# Mutations in a nanobody designed against an Emiliania huxleyi guanylate kinase-like domain-containing protein

Target, guanylate kinase-like domain-containing protein from Emiliania huxleyi: MGEHVSVVVLVGPSGAGKSTLQDAVAARHPDRVLRAVSHTTRAPREGEVDGREYNFVDRAAFEALANAGAFVETAEYSGNQYGSGATARQAAQQGKVCLQVLEPKGAESFRRLRDELGCRFVFVTAPREELVKRI

Starting nanobody, numbered sequentially rather than by an antibody scheme: QVKLEESGGGLVQAGGSLRLSCAASGRTFDILVMGWFRQTPGKERELVAAINWDGTRTHYADSVKGRFTISRDNAKSTVYLQMNSLKPEDTAVYYCAAFIVRGGSAYWGPGTQVTVSS

This is the structural model for those sequences.
Amino acid sequence: MGEHVSVVVLVGPSGAGKSTLQDAVAARHPDRVLRAVSHTTRAPREGEVDGREYNFVDRAAFEALANAGAFVETAEYSGNQYGSGATARQAAQQGKVCLQVLEPKGAESFRRLRDELGCRFVFVTAPREELVKRI
Amino acid sequence: QVKLEESGGGLVQAGGSLRLSCAASGRTFDILVMGWFRQTPGKERELVAAINWDGTRTHYADSVKGRFTISRDNAKSTVYLQMNSLKPEDTAVYYCAAFIVRGGSAYWGPGTQVTVSS
Repeated sequence: MGEHVSVVVLVGPSGAGKSTLQDAVAARHPDRVLRAVSHTTRAPREGEVDGREYNFVDRAAFEALANAGAFVETAEYSGNQYGSGATARQAAQQGKVCLQVLEPKGAESFRRLRDELGCRFVFVTAPREELVKRI
Repeated sequence: QVKLEESGGGLVQAGGSLRLSCAASGRTFDILVMGWFRQTPGKERELVAAINWDGTRTHYADSVKGRFTISRDNAKSTVYLQMNSLKPEDTAVYYCAAFIVRGGSAYWGPGTQVTVSS
């Protein structure tokens, strides 16, 4: 496996501008950058859009994705399942880069899979302009 | 958009074999996982087998392990289900499904009937 980078993980405190940076970079490179979106079996709430807040799937779809190794991490909450990392695997499949926003706890799961996914971690405390240059 | 079409279903005696095919067309490079599901009247669809985009990871339901094999031919955008040692309880409509990351929902084929007589 080569040294291909498929995932850039933006890690930092709440309010550091991670999502704003994610959106800005994705908008500048729409053909090569994918914004990470997790999967859930819960129904969308009023105002939520499929593919934006979550990829909303039924249990059959979630089961197939999970069992075929599409997720980096899964969790269950209130009778619903959640899976993250499928965007990162898609990016690796397509030769693209996934921008993943994580809090420090969630970043641990991606660190453990660094070799498989080709992850690069960026701590967001720098001016947004400087971070965009590196991507 | 992805379009799926199954083939290879039919009637077979118990102990026999069938090979199902699922041809994918359209935006097939977006497919992350393909799988086979089956459904009998009055029951929910159940996952039979799944395979990831490069074929390195597969999954099988316990009821078919050792008898069924999922494989893919990336050049033809086709996934196969080899079904050996068929039993009457394998009788169902078999559906191919393709799962893409963006947009949530699976794409499904119209289904193919498999009937296993005793």

No binding was measured, and every structure and outcome described here is a computational prediction.

## 1. Candidate R102T

R102, in the nanobody's CDR3, made only marginal contact with target L34, N55 and Q90. Replacing it with threonine was predicted to improve binding, and this candidate became the incumbent. T102 merely grazed target N55, so no new contact explained the gain. A long, charged side chain may have been a burden where it had no good partner.

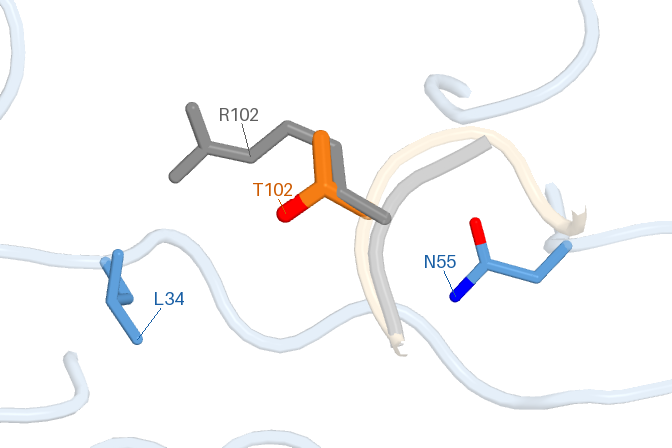
R102T beside target L34 and N55, with the old side chain in gray, the new one in orange and target residues in blue. Here and below, any dashes link polar atoms that lie close in one sampled model; a bond that most other predictions lack is treated as absent in the text.

## 2. Candidate A50S

A50 of CDR2 lay at the edge of contact with target A64 and A68. The serine candidate was expected to be a weaker binder than the incumbent and was dropped. S50 brushed the same alanines and target N67 without forming a hydrogen bond. Its hydroxyl may have given up water for little return beside this nonpolar helix face.

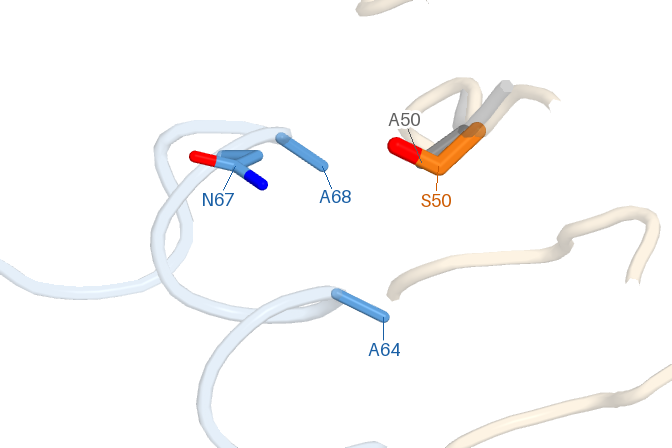
A50S with target A64, N67 and A68.

## 3. Candidate D30S

In CDR1, D30 lightly touched target Q90 and Q94. Serine left predicted binding essentially unchanged, so the incumbent stayed. S30 just reached target Q93. Nanobody I31 lost its backbone hydrogen bond to that glutamine but packed against Q94, while nanobody N52 and W53 gained packing on target A68 and A70, respectively. These changes may have offset one another, and the aspartate appeared dispensable.

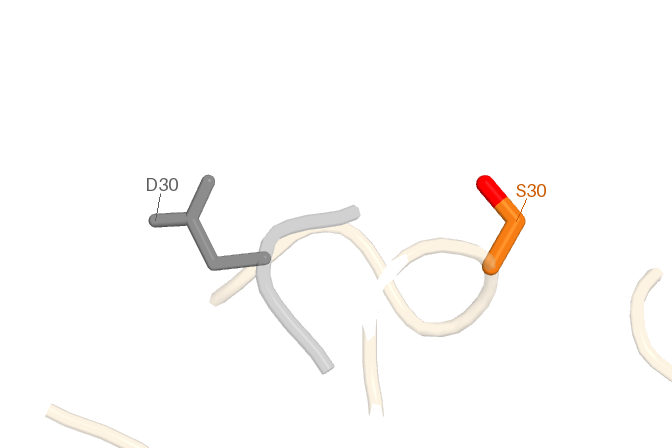
D30S, with the old binder superposed on the new pose and no target residue near enough to draw.

## 4. Candidate L32I

L32, also in CDR1, rested against target A86 and Q90. Its isomer isoleucine was predicted to bind about equally well and was not adopted. I32 packed instead on L65, in another target helix. One hydrophobic contact seemed able to substitute for another here.

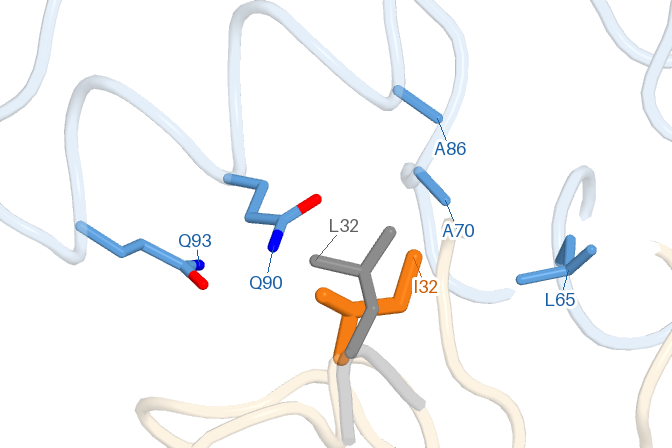
L32I among target L65, A70, A86, Q90 and Q93.

## 5. Candidate N52D

N52 of CDR2 made slight contact with target A68. Mutation to aspartate was predicted to impair binding, and the incumbent was retained. D52 made the same slight contact, so the contacts did not account for the loss. Because the two side chains are similar in shape, a plausible cause was the negative charge, which a nearby alanine cannot stabilize.

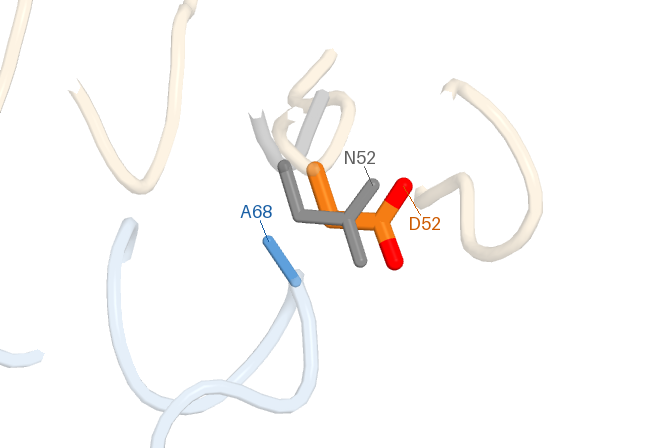
N52D next to target A68.

## 6. Candidate G104M

G104 in CDR3 skimmed the target loop residues D50, N55, F56 and V57. With methionine there, the nanobody was expected to be a weaker binder, and the mutation was discarded. M104 packed on target D50, but nanobody V101 lost its packing on target T87. Nanobody I31 traded its backbone hydrogen bond to target Q93 for packing on Q94, and nanobody N52 and W53 settled against target A68 and A70. The added bulk, or the loss of glycine's backbone freedom, may have disturbed the fit of CDR3.

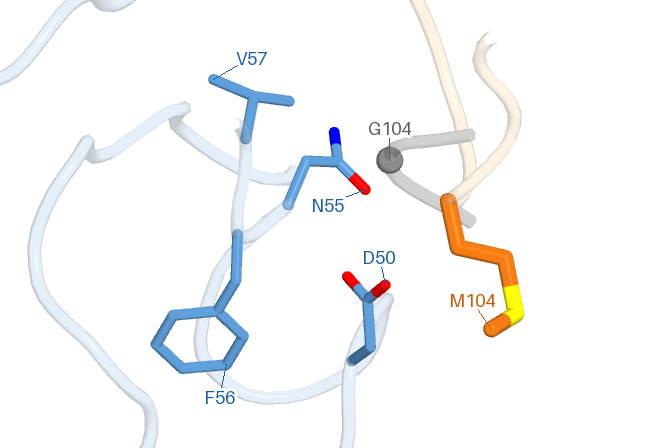
G104M with target D50, N55, F56 and V57.

## 7. Candidate F99G

The ring of F99, in CDR3, lay against A61, A64 and L65 on one target helix. Glycine was predicted to impair binding severely and was rejected. The complex could not be modelled with confidence, so no new contacts could be assigned. Alanines leave a shallow nonpolar surface that a large side chain can cover, and removing that cover probably cost the interface an anchor.

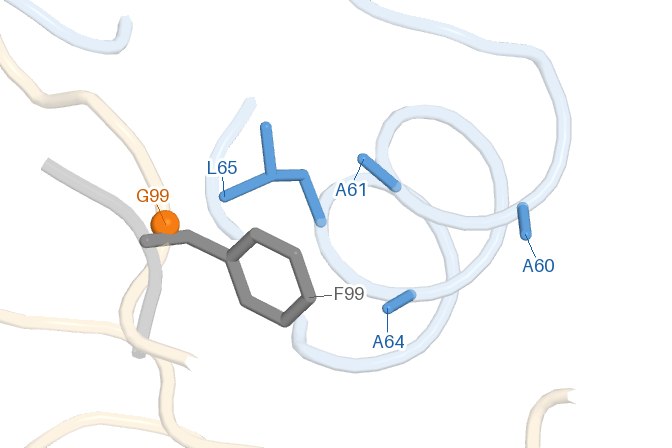
F99G with target A60, A61, A64 and L65.

## 8. Candidate D30N, A50W, V101H

This candidate carried a mutation in each CDR. Nanobody D30 had grazed target Q90 and Q94, and nanobody A50 had grazed target A64 and A68. V101 had packed on target A86, T87 and Q90, with a backbone hydrogen bond to N55. The combination was expected to be a much weaker binder and was not kept. No reliable binding geometry emerged. Tryptophan may have crowded the helix face, or the more polar histidine may have suited the valine site poorly, but no single mutation could be blamed.

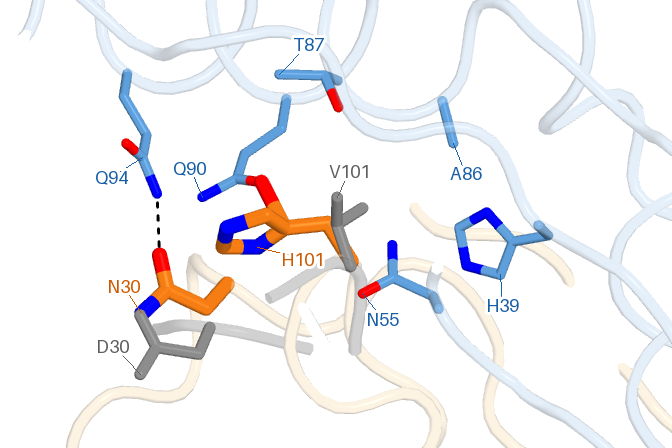
V101H and D30N with target H39, N55, A86, T87, Q90 and Q94.

## 9. Candidate F99M

Nanobody F99, which covered target A61, A64 and L65, was changed to methionine. Predicted binding was about the same, and the incumbent remained. M99 still packed on A61 and L65, though no longer on A64, and nanobody G103 lost its backbone hydrogen bond to target N55. Taken with the glycine result, this suggested that position 99 needed hydrophobic bulk but not necessarily an aromatic ring.

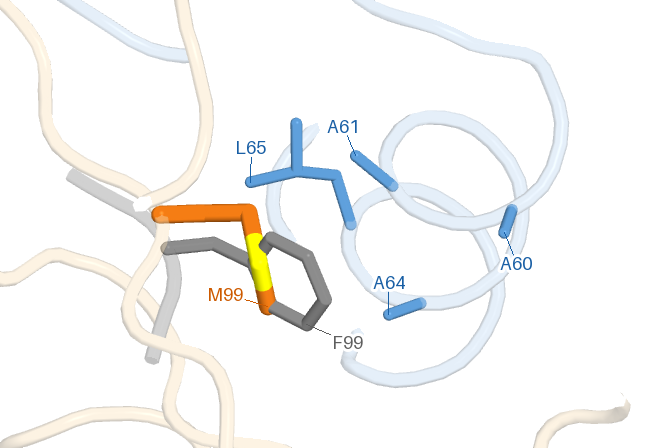
F99M against target A60, A61, A64 and L65.

## 10. Candidate L32N, N52F, R57E

Nanobody L32 had packed on target A86 and Q90, and nanobody N52 had brushed target A68. R57 of CDR2 had packed on A68, hydrogen-bonded to the backbone of target G69 and formed a salt bridge with target E116, while lying near the like-charged target R89. Together the mutations were predicted to impair binding greatly, and none was carried forward. The model gave no trustworthy placement of the nanobody. Lost hydrophobic packing, added bulk and a charge reversal came at once, so their effects could not be separated.

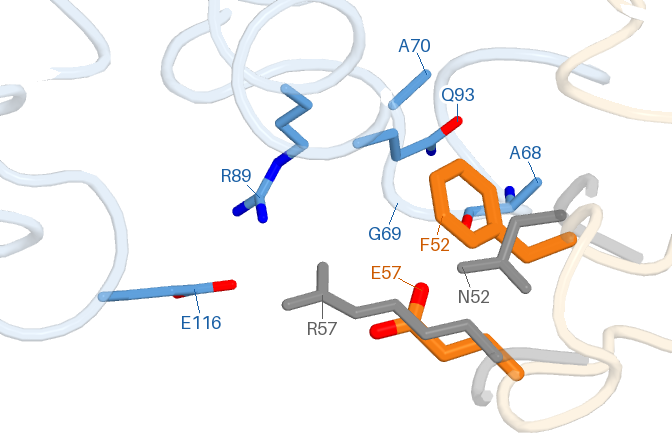
R57E and N52F with target A68, G69, A70, R89, Q93 and E116.

## 11. Candidate G104L

Leucine was placed at nanobody G104, which had lightly touched target D50, N55, F56 and V57. A weaker binder was expected, so glycine was retained. L104 only grazed D50, and the neighboring G103 lost its backbone hydrogen bond to target N55. As with methionine, a large side chain seemed to hinder the approach of CDR3 to the target loop.

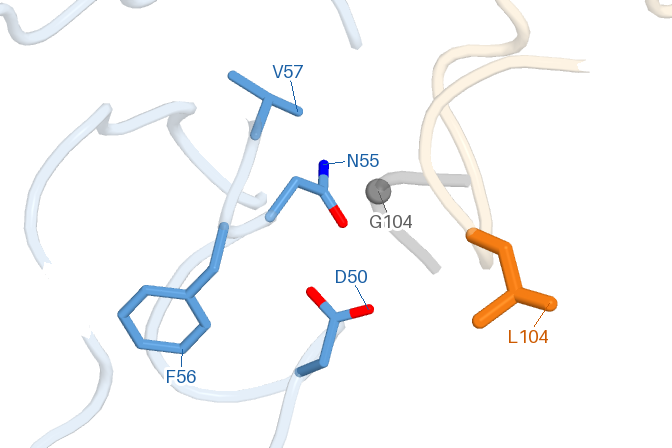
G104L with target D50, N55, F56 and V57.

## 12. Candidate I51P

I51 in CDR2 had only a glancing contact with target A68. Proline was predicted to impair binding sharply and was set aside. P51 kept that contact, but the surrounding interface rearranged. Nanobody W53 gained a backbone-to-backbone hydrogen bond with target A68 and packed on G69, and nanobody L32 packed on target Q93. Meanwhile, nanobody V33 and L47 lost their packing on target L65 and E63, respectively, and I31 lost its backbone hydrogen bond to Q93. Proline restricts the backbone and lacks an amide hydrogen, so it may have distorted the strand leading into CDR2.

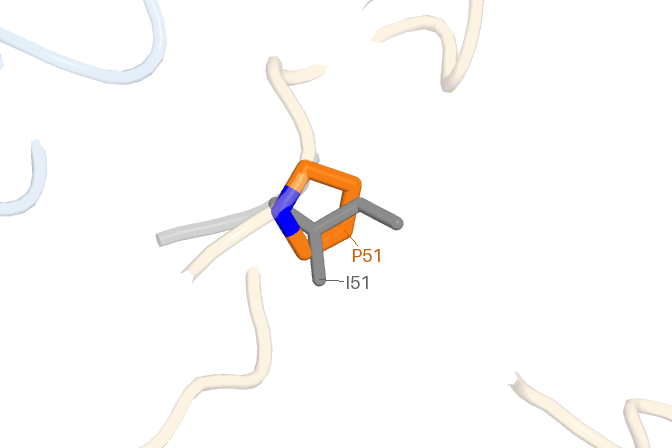
I51P, with no target residue close enough to be shown.

## 13. Candidate V101L

V101 of CDR3 packed on target A86, T87 and Q90, and its backbone hydrogen-bonded to target N55. The leucine candidate was expected to be a stronger binder and replaced the incumbent. L101 packed on target A70, R89 and Q90, and its backbone now bonded to target H39. Nanobody I31 exchanged its backbone hydrogen bond to target Q93 for packing on Q90 and Q94. Nanobody N52 packed on target A68, and nanobody R57 was no longer close to target R89. The longer hydrophobic side chain probably filled the space between the A70 loop and the R89 helix better, although the wider adjustments may also have helped.

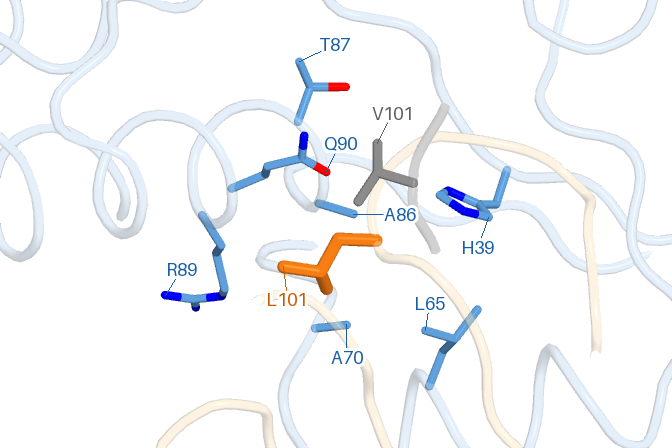
V101L among target H39, L65, A70, A86, T87, R89 and Q90.

## 14. Candidate I31L, N52S, T102N

In the new incumbent, I31 of CDR1 packed on target Q90 and Q94, and N52 of CDR2 on target A68. T102 of CDR3 packed on target T87 and Q90, hydrogen-bonding to Q90 through both backbone and side chain. The mutations were jointly predicted to improve binding, and all were carried forward.

L31 extended its packing to target Q93, and S52 stayed against A68. N102 kept the packing and the backbone bond to Q90, but its side chain bonded to T87. Nanobody R57 formed a salt bridge with target E116, came near R89 again and lost a hydrogen bond to the backbone of target N67. Nanobody G103 and G104 lost backbone bonds to target N55 and D50, respectively. Fuller coverage of the glutamine-rich helix may have contributed, but the gain could not be assigned to one mutation.

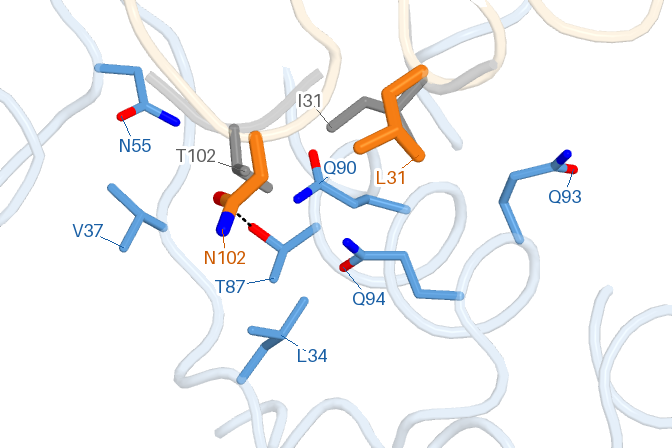
T102N and I31L with target L34, V37, N55, T87, Q90, Q93 and Q94.

## 15. Candidate R57E

Nanobody R57 packed on target A68 and G69 and formed a salt bridge with target E116, close to the positive charge of target R89. Reversing its charge made little difference to predicted binding, and the incumbent stood. E57 only skimmed A68 and G69. Relief of the repulsion from R89 may have balanced the lost salt bridge and packing. The result also suggested that R57E alone did not explain candidate 10, although the background differed.

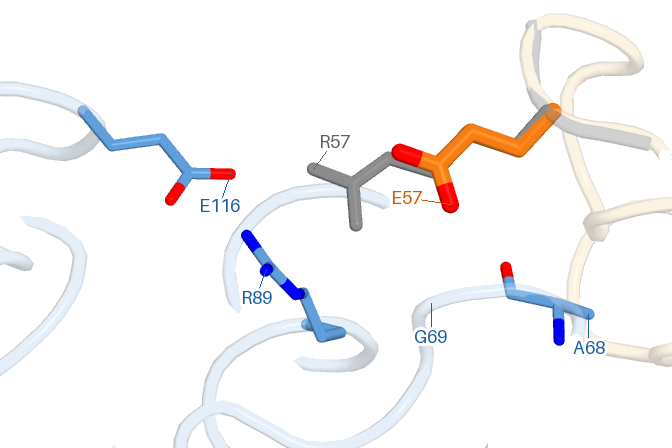
R57E with target A68, G69, R89 and E116.

## 16. Candidate N102V

Nanobody N102 packed on target T87 and Q90, with a side-chain hydrogen bond to T87 and a backbone bond to Q90. The valine candidate was expected to be a comparable binder and was not adopted. V102 preserved the packing and the backbone bond, while nanobody G103 switched its backbone bond from target H39 to N55. The side-chain bond to T87 therefore seemed unnecessary, and compact size may have mattered more than polarity.

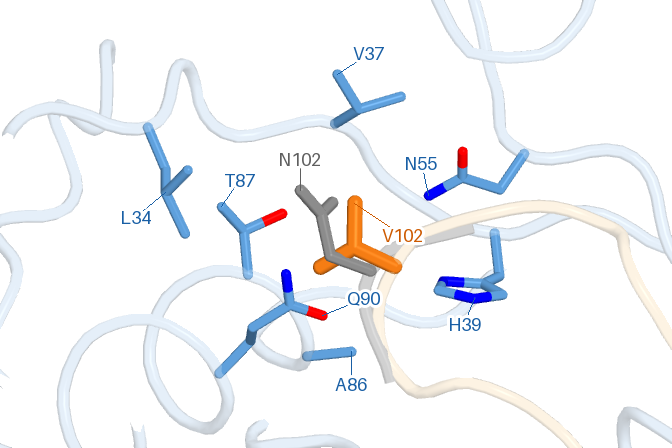
N102V with target L34, V37, H39, N55, A86, T87 and Q90.

## Final design and preferences of the target

The best design was candidate 14: QVKLEESGGGLVQAGGSLRLSCAASGRTFDLLVMGWFRQTPGKERELVAAISWDGTRTHYADSVKGRFTISRDNAKSTVYLQMNSLKPEDTAVYYCAAFILNGGSAYWGPGTQVTVSS

It differed from the starting nanobody by I31L, N52S, V101L and R102N. It was expected to be a much stronger binder, and its interface was modelled with confidence.

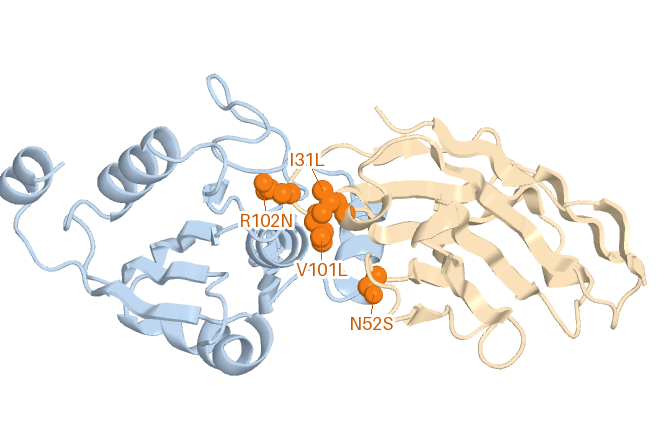
The whole final complex, with the target in pale blue, the binder in pale orange and side chains that differ from the start as orange spheres.

The predictions favored hydrophobic cover for the target's alanine-rich helix from A60 to A68. Nanobody F99 and V33 supplied this, flanked by H59 and the framework residues F37, L47 and W108, none of which was varied. Position 99 needed a large nonpolar side chain, with phenylalanine and methionine serving similarly.

On the target helix from A86 to Q94, the predictions favored leucine over valine at nanobody position 101, reaching target A70, R89 and Q90. A compact, uncharged residue suited position 102, and the CDR3 backbone provided hydrogen bonds to target H39 and Q90. Nanobody L31 and W53 completed the packing around target Q93, although neither was tested in isolation.

Nanobody positions 30, 32 and 57 tolerated the single mutations tried, including loss of the salt bridge to target E116. The predictions favored keeping alanine at 50, isoleucine at 51, a small neutral residue at 52 and glycine at 104. They argued against serine or aspartate facing target A68 from positions 50 and 52, respectively, and against proline at 51, glycine at 99, arginine at 102 and bulky side chains at 104.